# Reshaping a nanobody against ferredoxin:thioredoxin reductase

Target, a Spirochaetaceae ferredoxin:thioredoxin reductase or one domain of it: MKQRTVEETQHFIDKAARHYGWVPVGDAQFRQRIAQGLTDNVNRYGYYLCPCRDGEGLRQEDRDIICPCTYAAPDIADYGQCFCGLFLSPEKSREGGDVSQIPERRPLER

Starting nanobody (VHH): EVQLVESGGGLVQAGGSLRLSCVASGIIISENTMAWYRQPPGNERDWVATIFDRRLMYADSVKGRFTVSRDNAKNTLYLQMNSLEPEDTATYYCWDHENFIWGQGTLVTVSS

The two are predicted to dock like this:
């Protein structure tokens, strides 16, 4: 029985950032916490469900919040960071990379 | 295997219009987050527009001028570009968010 490790998730984070031209958050403890949440979710649900949102645990229902989420590119364009703060624009990273809460772009549908 | 093939680029005068197409295979585009990015000469790729379900999102620099849409029967994503400016000159890429797949790109050149 194969379980995904947090180290594999850290590699996924780096790979995703390279594809988009984003920079992972520099605070190692914060990054590790988000990576652990992603690891727990992929092992529980079979996909990297956003650890900062309440998903349904059903892939079809959660497609827009599988990391990197559908809202990451617009949020990075507007705020320099994604909702969870895991990915930053290069500019925000160069400016110190401080993450904050940003408005939720996802419609609430329950 | 997922493939994205862009077309419709070309040379156009400022103020003109152009429609880009991205034909997809190996996915059903209506089920995925799909996006357009562009790479100006000598620069990094910039996000342009995203479509997921009925949600359309645009970069501030293109709002009101560009429209993303899709034709599900043809499994094709479109970018309608109006009121083109020289600053819109770039290679435009179709992106499948779910599979991390880029198309090959199509060049748009806007002359003044």

The site has a helical patch around target H19 and Y20, a loop stretch that includes R63, D64, P68 and T70, and a neighboring helix carrying Y71 and P74. Target R106, P107 and R110 lie along one edge. Residues are numbered sequentially along each chain, without an antibody numbering scheme.

Every structure and outcome here is computed, and none has been measured. Each design adds one mutation to the baseline, the best design up to that point.

## CDR3 and CDR2 beside the target's arginines

The first mutation is E98->S in CDR3, where the glutamate only grazes target R63. The design scores above the starting nanobody and becomes the baseline. The serine makes no lasting contact, while binder N32 loses a hydrogen bond to R63 and binder F100 leaves target A16. These contacts do not explain the gain.

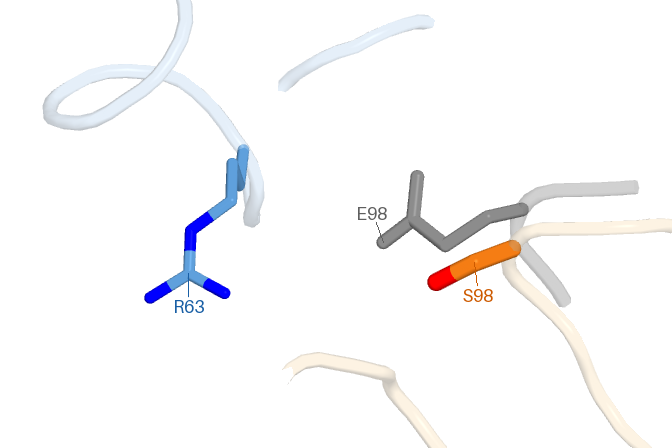
E98->S near target R63, with the old side chain in gray, the new one in orange and target residues in blue. Dashes in these pictures mark polar contacts in a single prediction; the discussion ignores those that don't recur across predictions.

In CDR2, R55->E reverses a charge. The arginine forms a salt bridge with target D64, hydrogen-bonds to Y71 and rests on P107 and R110, but its positive charge lies near those of R106 and R110. The design scores level with the baseline, so R55 stays. Glutamate keeps only the P107 contact. Relief from repulsion may offset the lost bonds.

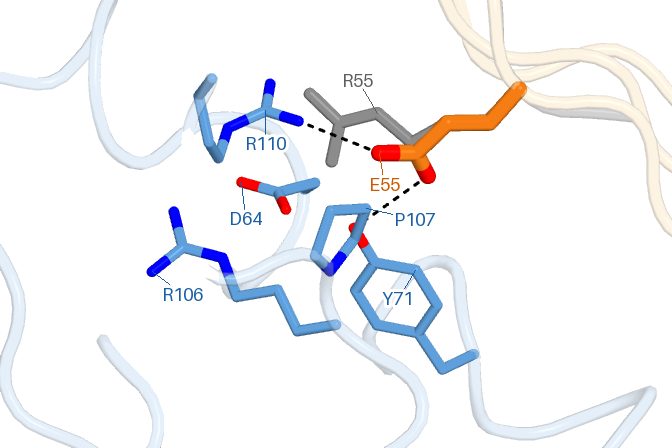
R55->E with target D64, Y71, R106, P107 and R110.

R55->S trades the same arginine, with its bonds to D64 and Y71, for a small neutral residue. Again the score hardly moves, and the baseline stands. Serine just brushes P107, while binder Y37 gains contact with target Y20 and binder F100 leaves H19. The arginine's bonds appear to bring little net benefit.

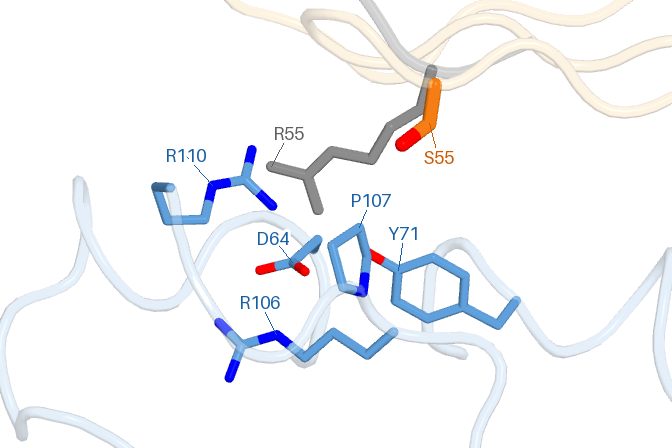
R55->S with target D64, Y71, R106, P107 and R110.

## CDR3 at the Y20 patch

F100->W enlarges a CDR3 ring that lies against target H19, Y20 and P68. This design scores above the baseline and replaces it. Tryptophan keeps those contacts, extends to F12, K15 and A16, and hydrogen-bonds to Y20. Elsewhere, binder E44 gains a salt bridge with target R94. Broader coverage of the helix plausibly helps in this setting.

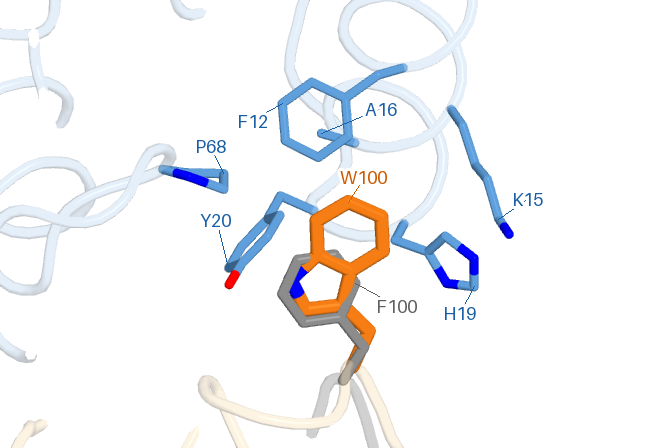
F100->W with target F12, K15, A16, H19, Y20 and P68.

Next comes H97->N. The histidine packs against target Y20 and P68, hydrogen-bonding to Y20 and to the P68 backbone. The result is a near tie, and H97 is retained. Asparagine still bonds to both partners, though it no longer packs on P68 and binder W100 loses its bond to Y20. Its amide can probably stand in for the polar ring nitrogens of histidine.

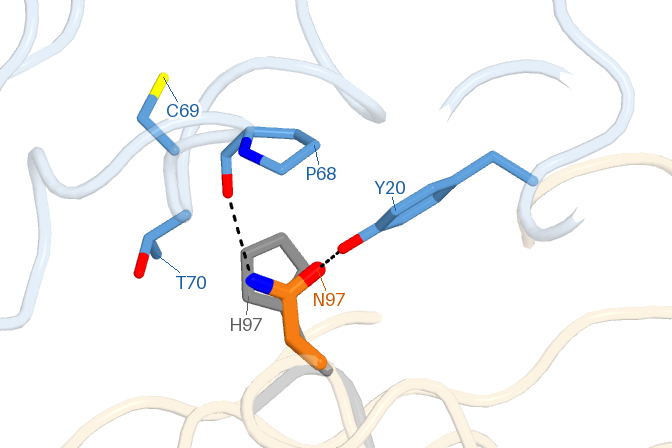
H97->N with target Y20, P68, C69 and T70.

## CDR2 between D64 and P107

R55->E returns, now alongside S98 and W100, with the arginine still bonded to target D64 and Y71 and close to R106 and R110. The design scores about the same as the baseline and is set aside. Glutamate touches only P107, and binder E44 and W102 lose interactions elsewhere. The altered CDR3 does not seem to make this charge matter more.

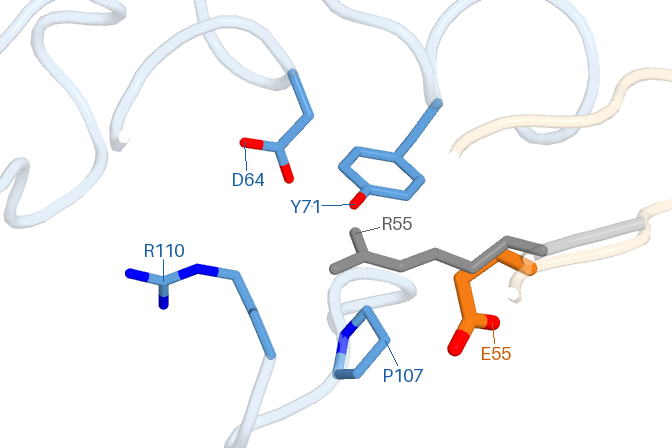
R55->E with target D64, Y71, P107 and R110.

R55->I puts a branched hydrocarbon in place of those polar bonds. It scores even with the baseline, which is kept. Isoleucine rests on P107, binder M57 gains contact with target T70 and R105, and binder E44 loses its contacts. Nonpolar packing seems to serve about as well as the arginine's mix of attraction and repulsion.

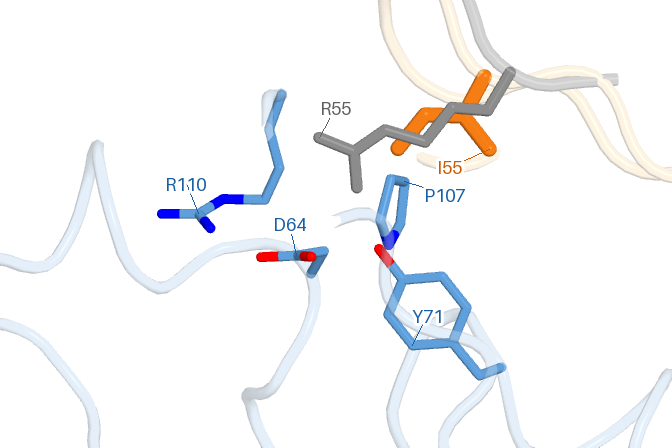
R55->I with target D64, Y71, P107 and R110.

With R55->P, the residue that links D64, Y71 and P107 becomes a proline. The design scores far below the baseline and is dropped. Proline still touches P107, but binder F52 comes off target T70 and W100 loses its bond to Y20, losses that accompany new contacts by binder D53, M57 and W95. Other substitutions give up the salt bridge harmlessly, so the likely cause is the backbone: proline restricts its angles and lacks an amide hydrogen, which could distort CDR2.

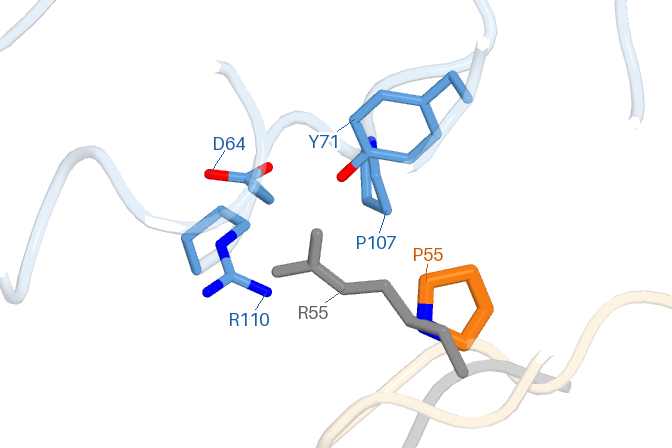
R55->P with target D64, Y71, P107 and R110.

## CDR3 facing H19 and Y20

W95->I shrinks a residue at the base of CDR3 that packs against target H19 and Y20. The design scores above the baseline and takes its place. Isoleucine scarcely reaches Y20, but its neighbors engage: binder H97 packs against target C69, and both W102 and the W100 backbone hydrogen-bond to H19. The E44 contacts and the W100 bond to Y20 disappear. Removing bulk may let the rest of the loop settle more comfortably.

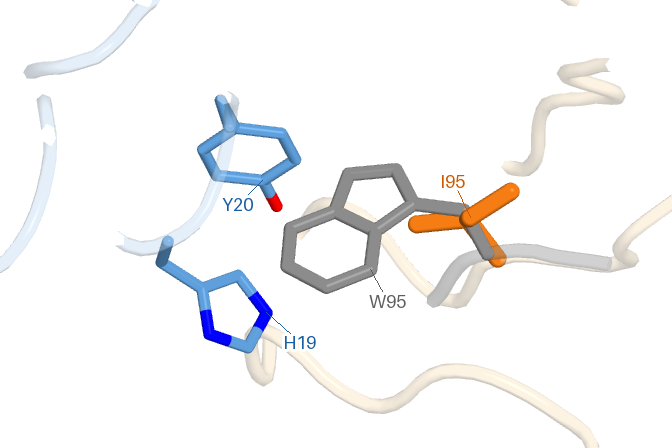
W95->I with target H19 and Y20.

W100->F restores the original ring where tryptophan spans target F12, K15, A16, H19, Y20 and P68. The two designs score alike, and W100 stays. Phenylalanine gives up K15 and A16 but keeps the rest, including the backbone bond to H19, and binder Y37 gains contact with Y20. The earlier advantage of tryptophan thus seems to depend on its surroundings: with I95 present, either ring serves.

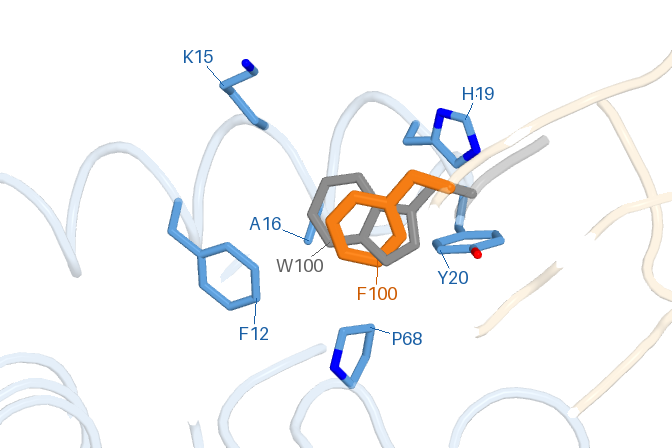
W100->F with target F12, K15, A16, H19, Y20 and P68.

I95->T replaces the isoleucine, in faint contact with target Y20, with a smaller polar residue. The score is essentially unchanged, so I95 remains. Threonine has no persistent target contact, supporting the idea that this position mainly needs to leave room.

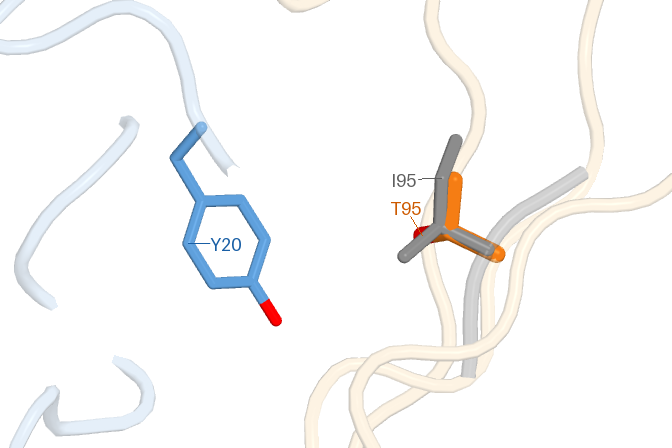
I95->T with target Y20.

## CDR2 and CDR1 around D64 and T70

T50->W adds bulk to CDR2, where threonine lightly touches target T70 and P74. The design falls far below the baseline and is discarded. Tryptophan packs against T70, Y71 and P74 and hydrogen-bonds to the T70 backbone. Meanwhile, binder R55 loses its salt bridge and M57 shifts from Y71 to R105. The large ring probably crowds its neighbors out of position, so added contacts need not mean a better fit.

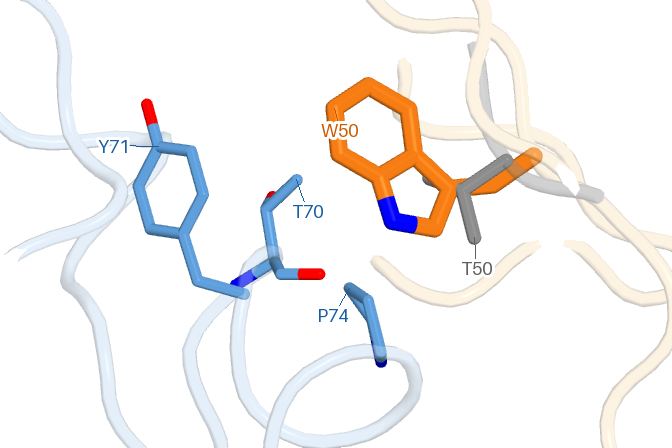
T50->W with target T70, Y71 and P74.

F52->V removes a CDR2 ring that lies across target R63, D64 and T70. This design scores far below the baseline, and F52 stays. Valine reaches only T70, and a new salt bridge from binder D53 to R63 does not make up the difference. The flat ring is likely needed to cover this stretch of loop.

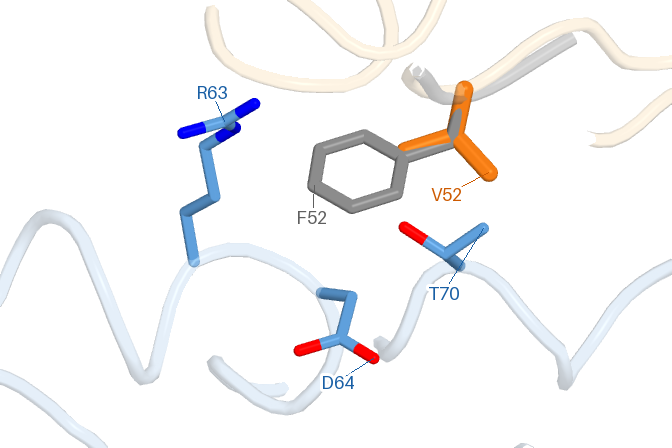
F52->V with target R63, D64 and T70.

R55->L exchanges the arginine, still bonded to target D64 and Y71 and near R106, for leucine. It scores on a par with the baseline and is not adopted. Leucine packs against Y71 and P107, and binder M57 picks up R105. As with isoleucine, nonpolar contact appears to be an even trade.

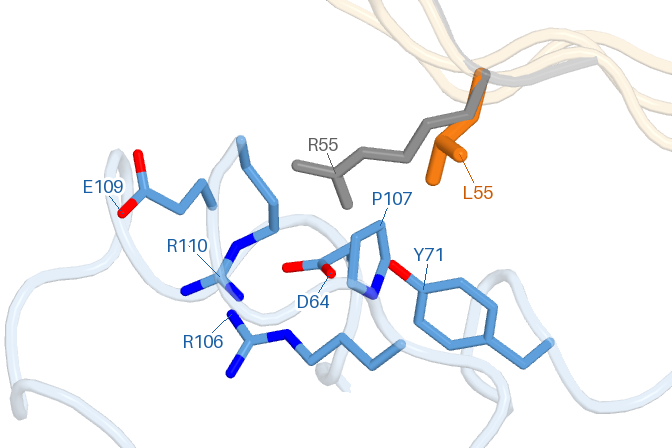
R55->L with target D64, Y71, R106, P107, E109 and R110.

R55->H offers a shorter, mostly neutral ring in place of the same bonds. The score holds steady, leaving the baseline as it is. Histidine touches just P107, with M57 again reaching R105. This edge of the site seems largely indifferent to side-chain chemistry.

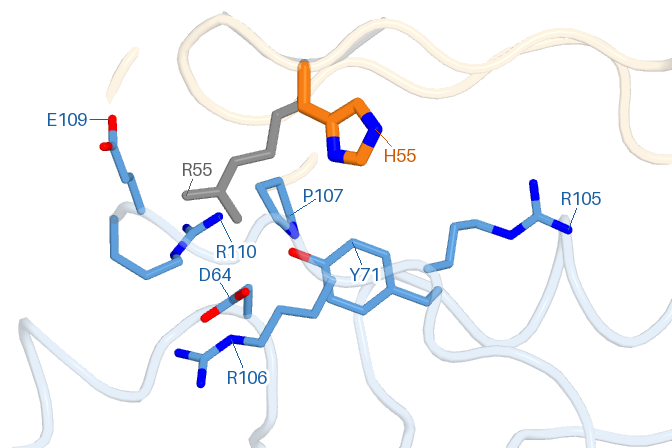
R55->H with target D64, Y71, R105, R106, P107, E109 and R110.

In CDR1, T33->Y changes a threonine that both packs against and hydrogen-bonds to target T70. The design lands far below the baseline and is rejected. Tyrosine spreads over R63, D64 and T70 without the hydrogen bond, and binder F52 and R55 both lose hold of D64. The ring probably intrudes on their space while failing to replace the threonine's hydroxyl.

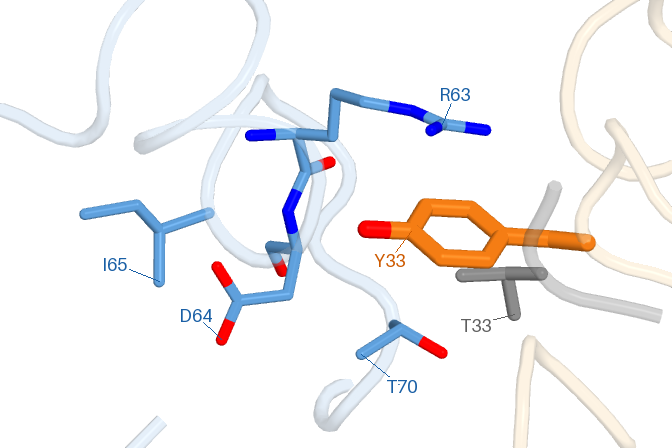
T33->Y with target R63, D64, I65 and T70.

T33->L replaces that same T70 partner with a nonpolar side chain. It too scores far below the baseline, so T33 is kept. Leucine only skims R63, D64 and T70. Binder D53 and H97 gain contacts, but F52 leaves R63, W47 leaves A77, and H97 loses a bond to the C69 backbone. Both replacements are larger than threonine and lose its hydrogen bond, so size, bonding or both may be responsible.

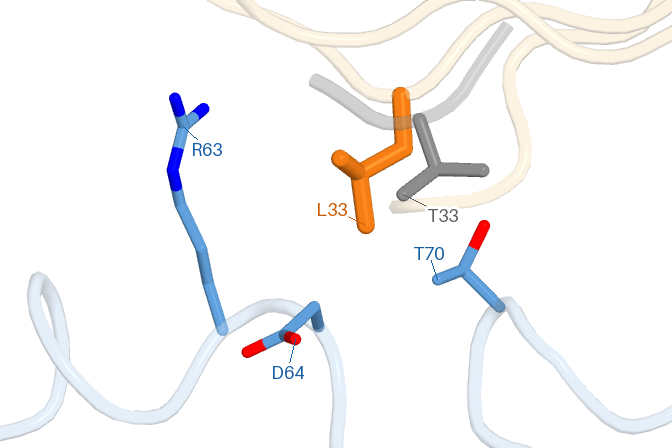
T33->L with target R63, D64 and T70.

E31->D shortens a CDR1 residue whose backbone hydrogen-bonds to target R63. The score matches the baseline closely, and E31 remains. Aspartate makes the same bond, as expected for an interaction that does not use the side chain.

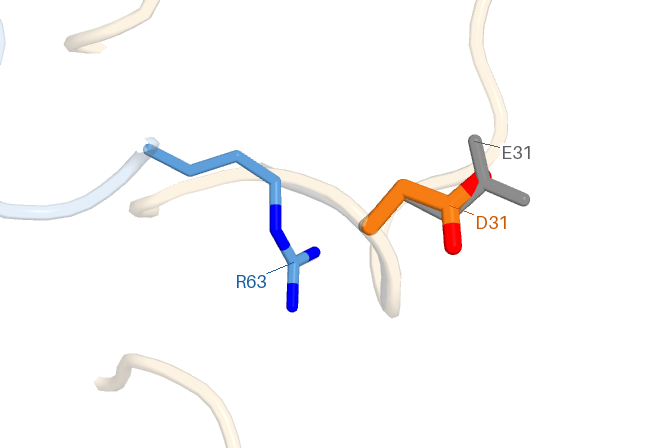
E31->D with target R63.

## The end of CDR3 beside H19

I101->P alters a residue in marginal contact with target H19. The design scores below the baseline and is not carried forward. Proline touches H19 just as lightly. Binder H97 loses a hydrogen bond to Y20, although Y37, W100 and W102 gain interactions. A stiffer backbone may shift the loop unfavorably, but the contacts alone do not settle this.

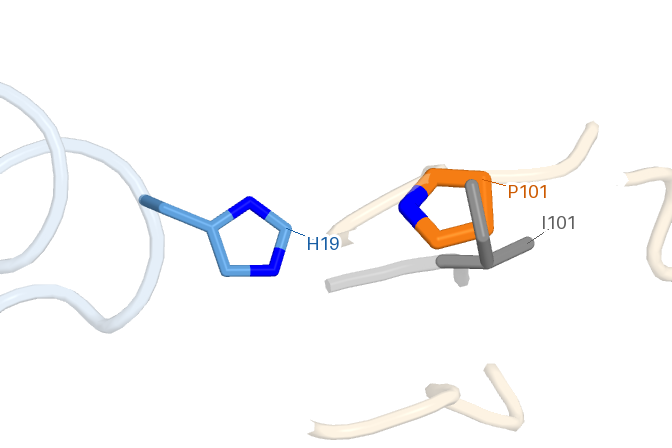
I101->P with target H19.

## What the target asks of a binder

The best design combines E98->S, F100->W and W95->I. It scores far above the starting nanobody, and its interface is predicted with confidence.

Best design: EVQLVESGGGLVQAGGSLRLSCVASGIIISENTMAWYRQPPGNERDWVATIFDRRLMYADSVKGRFTVSRDNAKNTLYLQMNSLEPEDTATYYCIDHSNWIWGQGTLVTVSS

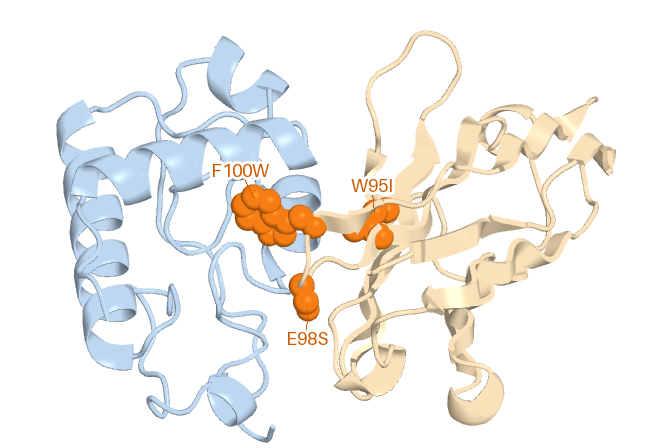
The whole complex, with the target in pale blue, the binder in pale orange and side chains that differ from the start as orange spheres.

At target H19, Y20 and P68, the predictions favor an aromatic residue at binder position 100 and a hydrogen-bonding one at 97, either histidine or asparagine. They prefer isoleucine or threonine to tryptophan at 95, and serine to glutamate at 98. Binder W102 on H19 and Y20, and W47 and M57 on the P74 helix, also carry the modelled interface, though none is varied here.

Around target R63, D64 and T70, the predictions favor a close fit: a small hydroxyl-bearing residue at binder position 33, an aromatic ring at 52 and a compact residue at 50. Position 55 accepts charged, polar and nonpolar side chains despite its modelled salt bridge. The changes to avoid are extra bulk at 33 or 50, loss of the ring at 52, and proline at 55 or 101.